Interviewer: The target is a CARDB domain-containing protein from a Euryarchaeota archaeon, possibly a single domain of it. Its sequence is: MAPPPGIGVPSTGTILLTLENPTSAEETVRILIDDSEVAKLTIPAGATQRASLPIGISAGPATPTSLEAVTAGGKRLQQSVTLVPGGAVPVSLRLE

The starting binder is a nanobody of 125 residues: QVQLQESGGGLVQPGGSLRLSCAASGFTVSDRAVGWFRQAPGKEREFVAASSWRLGVTNYADSVKGRFTISTDNAKNTVYLQMNSLNSGDTAVYYCAASRYLFTDTLKEEDFYYWGQGTQVTVSS

This is the structural model for those sequences.
């Protein structure tokens, strides 16, 4: 596995992702971190899916990481998170 | 760079067993969905088995359920396909493949981006 772009020292932050699908249909969601696709998850109708996403981060100054969730229908949810080595950040996204 | 190298193919009699190996580099096998596909001469490539180890999802084609088992050896960064009770319908080139996604519960061929060169399995009496 290649880490996301950055300097070569492997440092990892974790996104604790919760995806809620309140709709009446199964949703397939692609997850992008800084425009790189890292996950594709299915969430049954009315269900909540959780995923722990360890993300490689640069060793330089901490900068916000962009997380984007994109449904098969083109709906986009975006959130900025700041990850630090060994840290975990909860992110909750509700599909509509 | 992700690379996959299959080995373990060969000639086997009906009812026999083989174990295919898929040595991975450029990623840790437990971090991606890894699967096996096969293509017989003149036929479309078909799904055989795949697993998303991190998410605990494993699927088998109906034609191989109960006969084939996908597994991993994390110390060797290798995925295996144990094939038992082989029959002539199992003759094919077997390909190892890995998903483009680090985390996925979708085990469909369209999500598999990295492919090995294949290993021939021939079942003949």
């Amino acid at each position: 596995m290649a880490p996301p772009p950055g300097i070569g020292v492997p440092s990892t932050g974790t996104i604790l992702l919760t995806l809620e699908n309140p709709t009446s249909a199964e949703e397939t969601v692609r997850i992008l971190i800084d425009d790189s696709e890292v996950a594709k998850l299915t969430i049954p109708a009315g269900a909540t899916q959780r995923a722990s996403l360890p993300i490689g981060i640069s060793a330089g100054p901490a900068t916000p990481t962009s997380l984007e969730a994109v449904t098969a229908g083109g709906k986009r949810l975006q959130q900025s998170v700041t990850l630090v080595p060994g840290g975990a950040v909860p992110v909750s996204l509700r599909l509509e | 760079q992700v690379q996959l190298q299959e080995s373990g193919g060969g000639l086997v009699q009906p009812g026999g067993s083989l174990r295919l190996s898929c040595a991975a580099s450029g990623f840790t096998v437990s971090d991606r969905a890894v699967g096996w596909f096969r293509q017989a001469p003149g036929k479309e490539r078909e799904f055989v088995a795949a697993s998303s180890w991190r998410l605990g999802v494993t699927n088998y084609a109906d034609s191989v359920k109960g006969r084939f088992t996908i597994s991993t050896d994390n110390a060797k960064n290798t995925v295996y396909l144990q094939m038992n009770s082989l029959n002539s319908g199992d003759t094919a080139v077997y390909y190892c493949a890995a998903s483009r996604y680090l985390f996925t519960d979708t085990l469909k061929e369209e999500d598999f981006y990295y492919w090995g060169q294949g290993t021939q399995v021939t079942v003949s009496s």

Where does it sit on the target?

Designer: On the strands spanning target Glu37 to Thr42 and Gln49 to Pro54. Numbering runs sequentially along each chain, with no antibody scheme. All structures and outcomes here are computed predictions, not assay results.

The binder's CDR3 loop pairs with the target like an extra strand, with Leu102, Phe103 and Asp105 making backbone hydrogen bonds to target Val38 or Lys40. Binder Arg100 forms a salt bridge with target Glu37, and binder Asp111 with target Lys40.

Interviewer: The first step mutates binder Arg54 to Val and Thr104 to Tyr. Does that improve binding?

Designer: No, it is a predicted regression. Arg54, in CDR2, starts with no steady contact, while Thr104 rests against target Lys40 and hydrogen bonds to its backbone. A bulky tyrosine may not fit there, but the variant has no reliable placement, so its contacts are unknown.

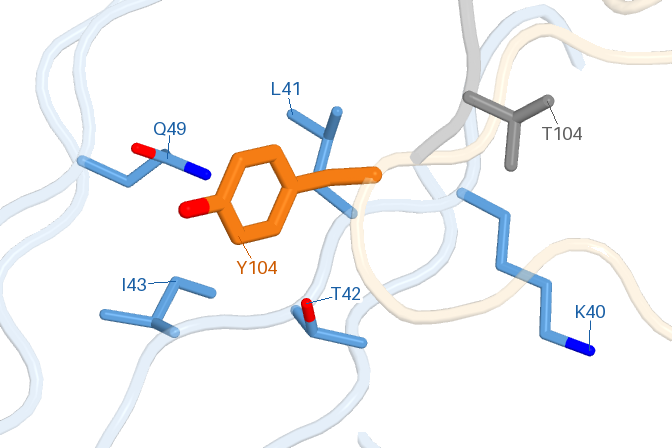
Binder Thr104 to Tyr, overlaid on the earlier pose near target Lys40 and Thr42, with the old side chain gray, the new one orange and target residues blue. In every panel, a dashed line is a polar contact in that particular model; only those that persist from model to model count as bonds in the text.

Interviewer: Would Thr106 to Asn with Asp111 to Ser strengthen the binder's grip?

Designer: No, the modelled grip weakens. Both original CDR3 residues lie against target Lys40, and serine lacks the negative charge for Asp111's salt bridge. That is a plausible cost, though the new arrangement is uncertain.

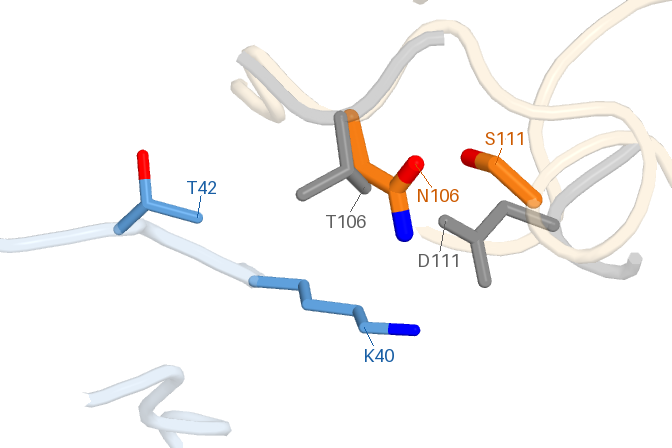
Binder Thr106 to Asn and Asp111 to Ser, overlaid on the earlier pose beside target Lys40 and Thr42.

Interviewer: What is your best estimate for Tyr101 to His with Asp111 to Asn?

Designer: Binding weakens, by this estimate. Binder Tyr101 lies along target Glu37 through Lys40 and hydrogen bonds to Glu37. Histidine has a shorter reach, and asparagine keeps aspartate's shape without its charge. Either could explain why no clear binding mode emerges.

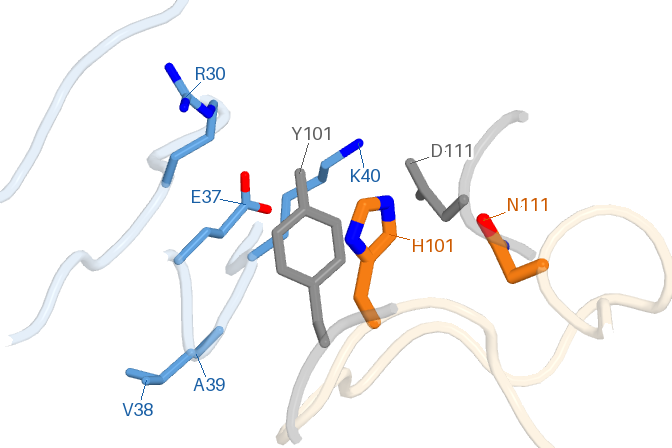
Binder Tyr101 to His and Asp111 to Asn, with target Arg30 and Glu37 through Lys40.

Interviewer: Is Leu102 to Pro with Lys108 to Thr an improvement?

Designer: No, predicted binding falls, and the placement becomes unclear. Lys108, also in CDR3, has no steady contact to lose. Leu102 touches target Val38 and pairs with its backbone. Proline has no amide hydrogen and restricts the backbone, so it probably disrupts that pairing.

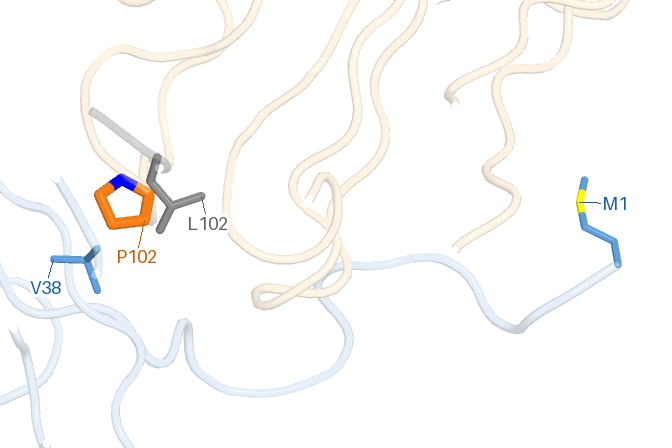
Binder Leu102 to Pro, with target Met1 and Val38.

Interviewer: In CDR1, would Gly26 to Leu with Arg32 to His tighten the hold?

Designer: No, the hold is predicted to loosen. Gly26 only grazes target Met1, and Arg32 has no consistent partner on the target. The variant cannot be placed reliably, and the contacts don't explain why.

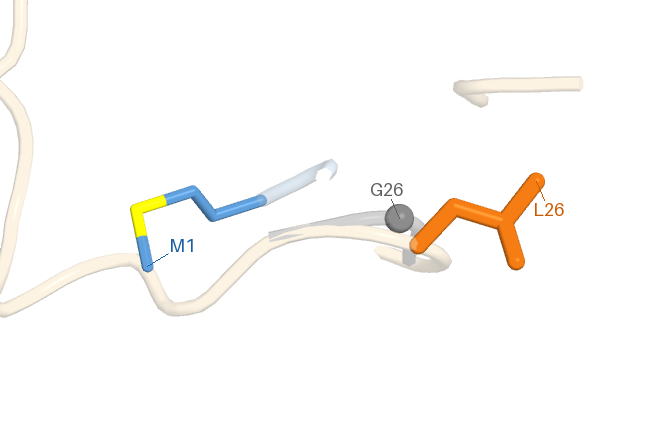
Binder Gly26 to Leu, overlaid on the earlier pose near target Met1.

Interviewer: Does Asp31 to Asn with Phe103 to Ile strengthen, weaken or preserve binding?

Designer: It weakens it, by this prediction. Asp31, in CDR1, makes no lasting contact. Phe103 pairs with the backbone of target Val38 and Lys40 and leans on Leu53 and Pro54. Isoleucine branches close to the backbone and may fit that surface poorly, although its position is unresolved.

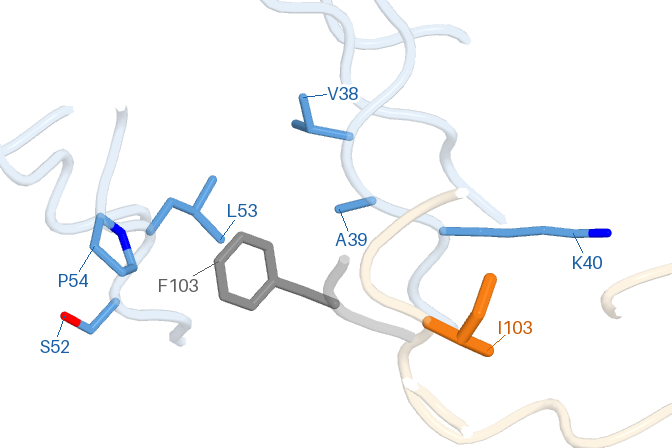
Binder Phe103 to Ile, overlaid on the earlier pose among target Val38, Lys40, Leu53 and Pro54.

Interviewer: Does Gly26 to Arg with Asp31 to Asn make a better binder?

Designer: No, it is a computed regression, without a dependable pose. Beyond Gly26 brushing target Met1, neither original residue engages the target. Glycine might permit a loop shape that larger residues resist, but that is conjecture.

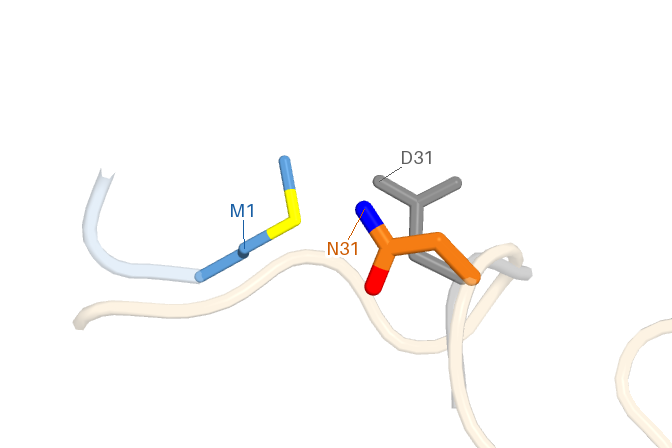
Binder Asp31 to Asn, overlaid on the earlier pose with target Met1.

Interviewer: Would Tyr101 to Ser with Phe103 to Tyr strengthen the grip?

Designer: No, the predicted grip is weaker and its geometry uncertain. Serine removes the ring lying along target Glu37 through Lys40, while tyrosine adds a polar hydroxyl to the ring facing nonpolar Leu53 and Pro54. Either could cost packing.

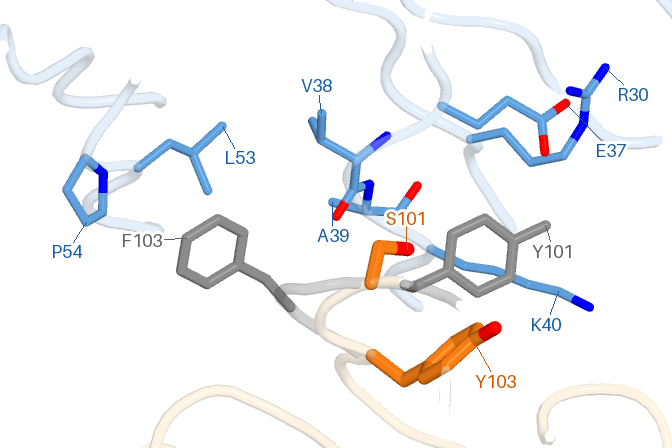
Binder Tyr101 to Ser and Phe103 to Tyr, overlaid on the earlier pose near target Glu37, Lys40, Leu53 and Pro54.

Interviewer: How do you expect Phe27 to Leu with Tyr101 to Phe to affect binding?

Designer: I expect it to weaken. Phe27, in CDR1, only skims target Met1. Phenylalanine at 101 keeps the ring but drops the hydroxyl, the likely hydrogen bond donor to target Glu37. With paired mutations and no trustworthy pose, I can only suspect that the hydroxyl matters.

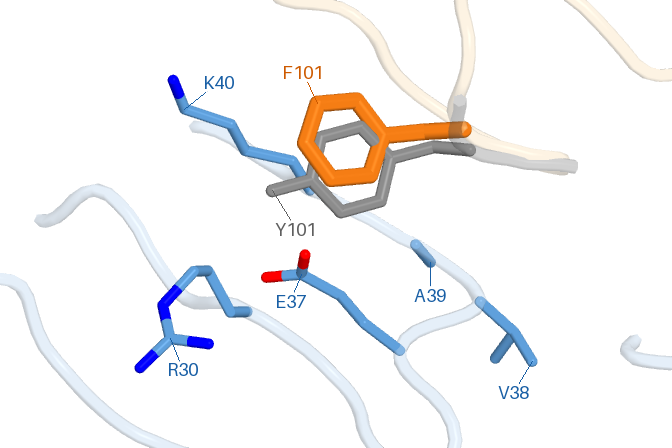
Binder Tyr101 to Phe, with target Arg30 and Glu37 through Lys40.

Interviewer: Does Asp31 to Ser with Phe103 to Ile represent an improvement?

Designer: No, a predicted regression. Isoleucine again replaces the ring against target Leu53 and Pro54, and again the binder has no clear placement. That casts suspicion on isoleucine, but both variants also give up Asp31, which could matter indirectly.

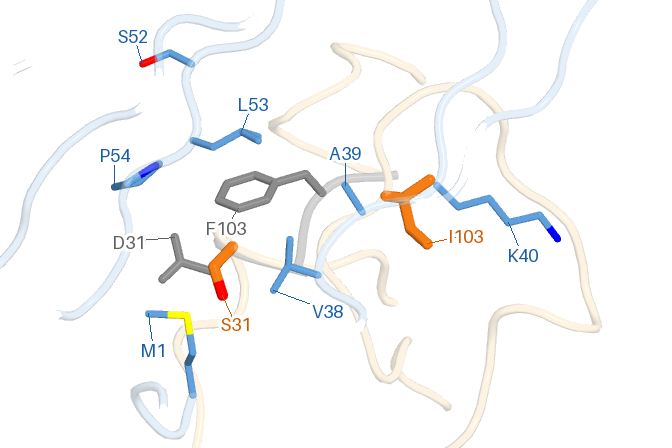
Binder Phe103 to Ile and Asp31 to Ser, overlaid on the earlier pose with target Met1, Val38, Leu53 and Pro54.

Interviewer: Would the binder hold on more firmly with Leu102 to Met and Asp111 to Gln?

Designer: No, less firmly, as modelled. Methionine could in principle keep the backbone bond to target Val38, but neutral glutamine cannot keep the salt bridge to Lys40. The lost charge may be responsible, though the new contacts cannot be read.

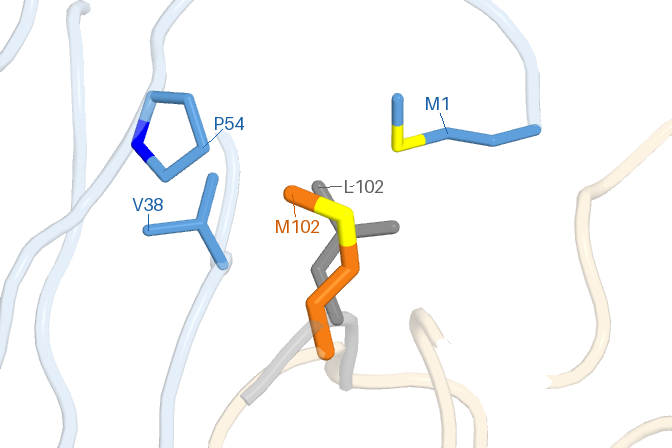
Binder Leu102 to Met, overlaid on the earlier pose near target Met1, Val38 and Pro54.

Interviewer: What is your estimate for Gly26 to Glu with Phe27 to Lys?

Designer: Weaker predicted binding, with no settled pose. Both CDR1 residues start with only a glancing touch on target Met1, so contacts offer little explanation. Charges in place of a glycine and an aromatic ring may disturb the loop itself.

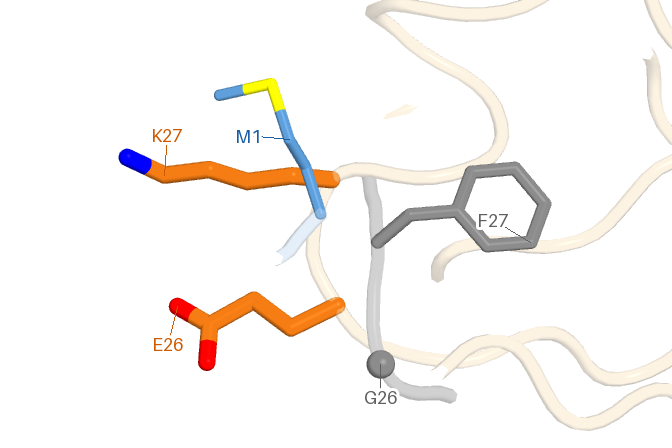
Binder Gly26 to Glu and Phe27 to Lys, overlaid on the earlier pose beside target Met1.

Interviewer: Does Leu102 to Ser with Asp111 to Glu improve binding?

Designer: No, computed binding declines, so the starting sequence remains the best design so far. Serine offers target Val38 little nonpolar surface. Glutamate keeps the charge that meets Lys40 but carries it farther out. The pose is uncertain, and either mutation could be the cause.

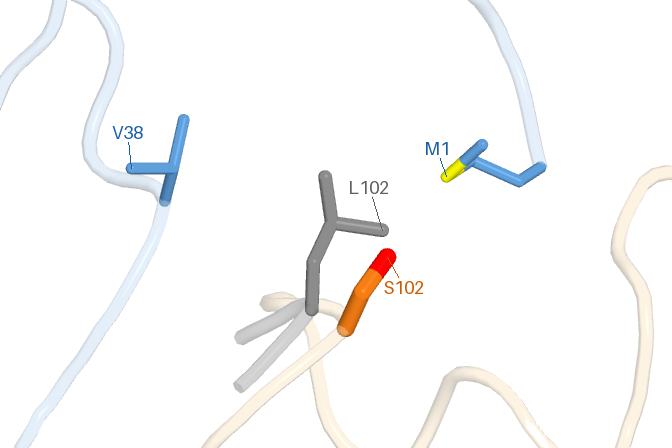
Binder Leu102 to Ser, overlaid on the earlier pose near target Met1 and Val38.

Interviewer: Would Leu55 to Met with Phe103 to Leu strengthen the grip?

Designer: Yes, it greatly strengthens predicted binding, and this becomes the best design so far. In CDR2, Leu55 hardly reaches target Leu41, whereas Met55 settles against it. Binder Leu103 keeps the backbone bonds to target Val38 and Lys40, while its packing shifts from Leu53 and Pro54 to Leu41, Ala51 and Leu53. The new side chains seem to cover a nonpolar patch across the strands together, and neither can be credited alone.

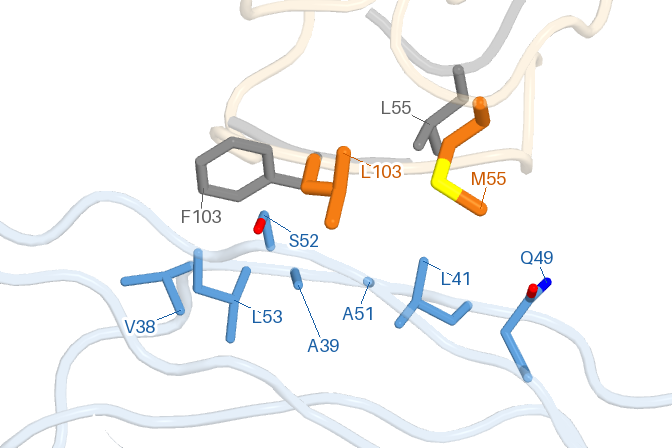
Binder Phe103 to Leu and Leu55 to Met, with target Leu41, Gln49, Ala51 and Leu53.

Interviewer: On that design, does Arg100 to Tyr with Tyr101 to Asn strengthen, weaken or preserve binding?

Designer: It weakens it sharply, by this estimate, leaving no reliable pose. Arg100 now only brushes target Glu37, while Tyr101 still hydrogen bonds to it and covers the strand through Lys40. Losing that long aromatic side chain at 101 seems the likelier cost.

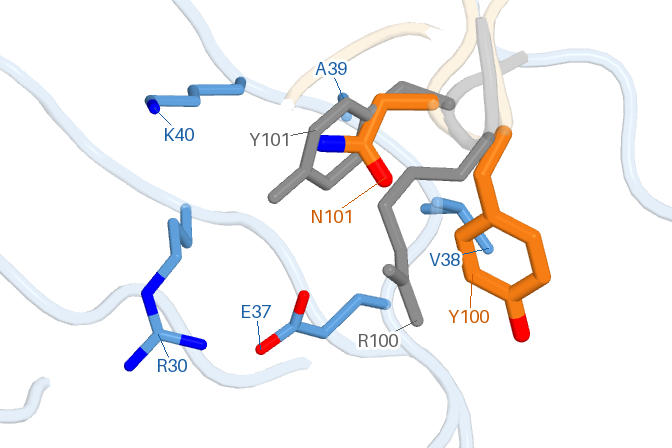
Binder Arg100 to Tyr and Tyr101 to Asn, overlaid on the earlier pose with target Arg30 and Glu37 through Lys40.

Interviewer: Is Tyr101 to Leu with Thr106 to Ser an improvement on the best design so far?

Designer: No, it is a large predicted regression. Leucine has neither tyrosine's flat ring nor a hydroxyl for target Glu37, and serine trims a methyl group from a residue touching Lys40. Both may contribute, though the variant's contacts are unresolved.

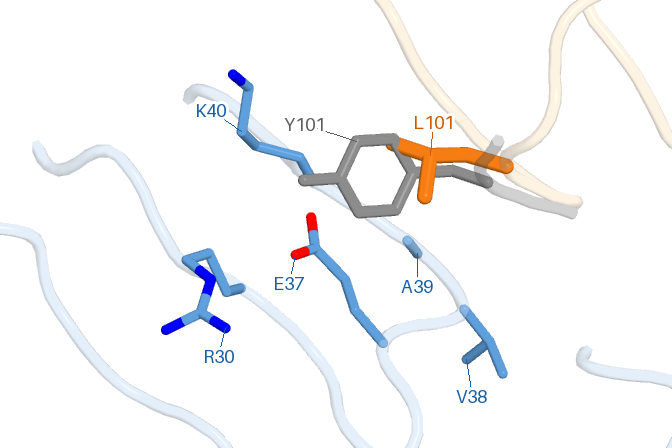
Binder Tyr101 to Leu, with target Arg30 and Glu37 through Lys40.

Interviewer: Would Leu102 to Ile with Asp105 to Asn tighten the hold?

Designer: Yes, the modelled hold tightens, and both join Met55 and Leu103 in the best design so far. Ile102 keeps the backbone bond and packing with target Val38 and also reaches Pro54. Asn105 still touches target Leu41 and bonds to the backbone of Thr42, but loses aspartate's other Thr42 contacts and its backbone bond to Lys40.

Nearby, binder Leu103 gains contact with target Ala39, while binder Thr104 stops packing against Lys40. Better nonpolar fit may outweigh the lost hydrogen bonds, but the mutations' shares cannot be separated.

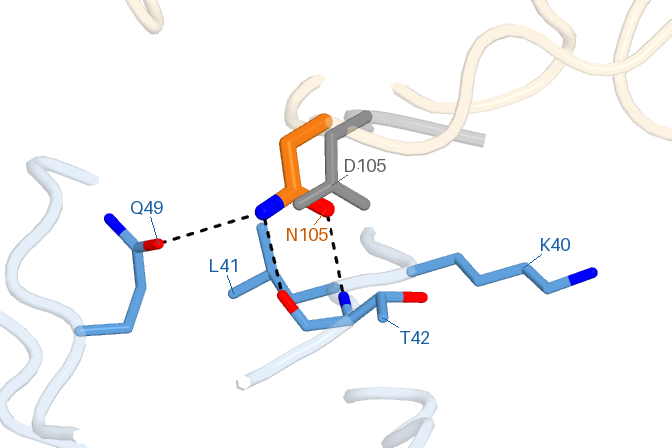
Binder Asp105 to Asn, with target Lys40, Leu41, Thr42 and Gln49.

Interviewer: From there, what do you estimate for Leu103 to Met with Asn105 to Asp?

Designer: Much weaker binding, by this prediction. Met103 keeps the backbone bonds and touches target Ala51 and Leu53, but loses Ala39 and Leu41. Packing also disappears between binder Arg54 and target Pro54, and between binder Asp111 and target Lys40. Asp105 recovers its earlier bonds to Lys40 and Thr42, so added hydrogen bonds do not guarantee a better design. Methionine may fill the patch less snugly, or aspartate's charge may be costly to bury.

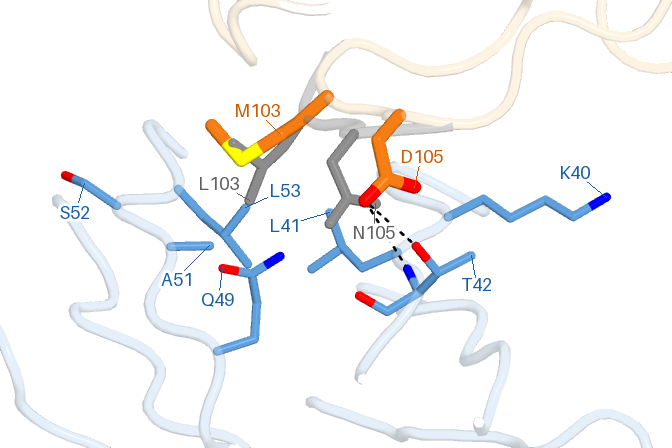
Binder Leu103 to Met and Asn105 to Asp, with target Lys40, Leu41, Thr42, Ala51 and Leu53.

Interviewer: Does Leu103 to Phe with Thr104 to Val improve on the best design so far?

Designer: No, predicted binding drops steeply, with no clear placement. The ring may not reproduce leucine's fit against target Ala39, Leu41, Ala51 and Leu53. Valine resembles threonine in shape but lacks the hydroxyl that probably bonds to the backbone of target Lys40.

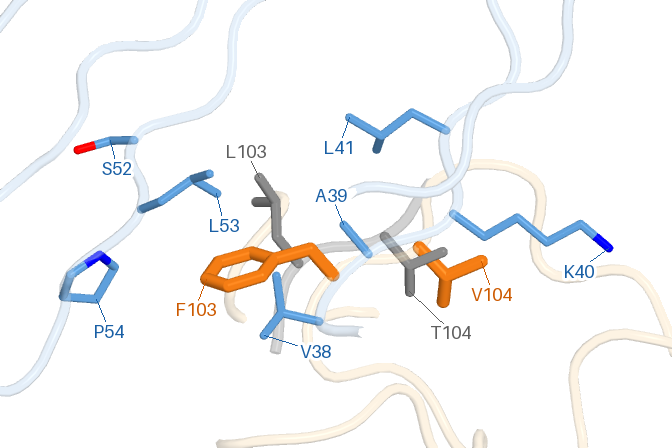
Binder Leu103 to Phe and Thr104 to Val, with target Ala39, Lys40, Leu41 and Leu53.

Interviewer: Which design is best overall?

Designer: The one carrying Leu55 to Met, Leu102 to Ile, Phe103 to Leu and Asp105 to Asn. It is predicted to bind far better than the start, with moderate confidence in its interface. Its sequence is: QVQLQESGGGLVQPGGSLRLSCAASGFTVSDRAVGWFRQAPGKEREFVAASSWRMGVTNYADSVKGRFTISTDNAKNTVYLQMNSLNSGDTAVYYCAASRYILTNTLKEEDFYYWGQGTQVTVSS

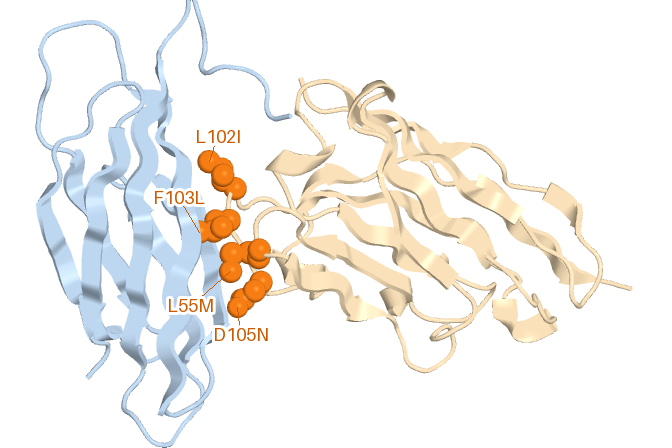
The whole final complex, with the target pale blue, the binder pale orange and the side chains that differ from the start as orange spheres.

Interviewer: So what does this target want from a binder?

Designer: The predictions favor a CDR3 whose backbone, at 102 and 103, pairs with target Val38 and Lys40, with aliphatic side chains covering the adjoining surface. Binder Ile102 meets target Val38 and Pro54, and binder Leu103 meets Ala39, Leu41, Ala51 and Leu53. From CDR2, Met55 lies against target Leu41, Gln49 and Ala51, and Arg54 against Pro54.

Around that core, they favor tyrosine at binder 101 for target Glu37, and small polar residues, Thr104 and Asn105, for the backbone of target Lys40 and Thr42. Lys40 also takes packing from binder Thr106 and salt bridges from the acidic Glu110 and Asp111.

Because every step pairs mutations, advice on single positions is an inference. Still, the predictions argue against replacing Tyr101, Asp111 or the threonines at 104 and 106, against proline, serine or methionine at 102, and against aromatics, isoleucine or methionine at 103. They also favor leaving CDR1 as it is, however little of the target it touches.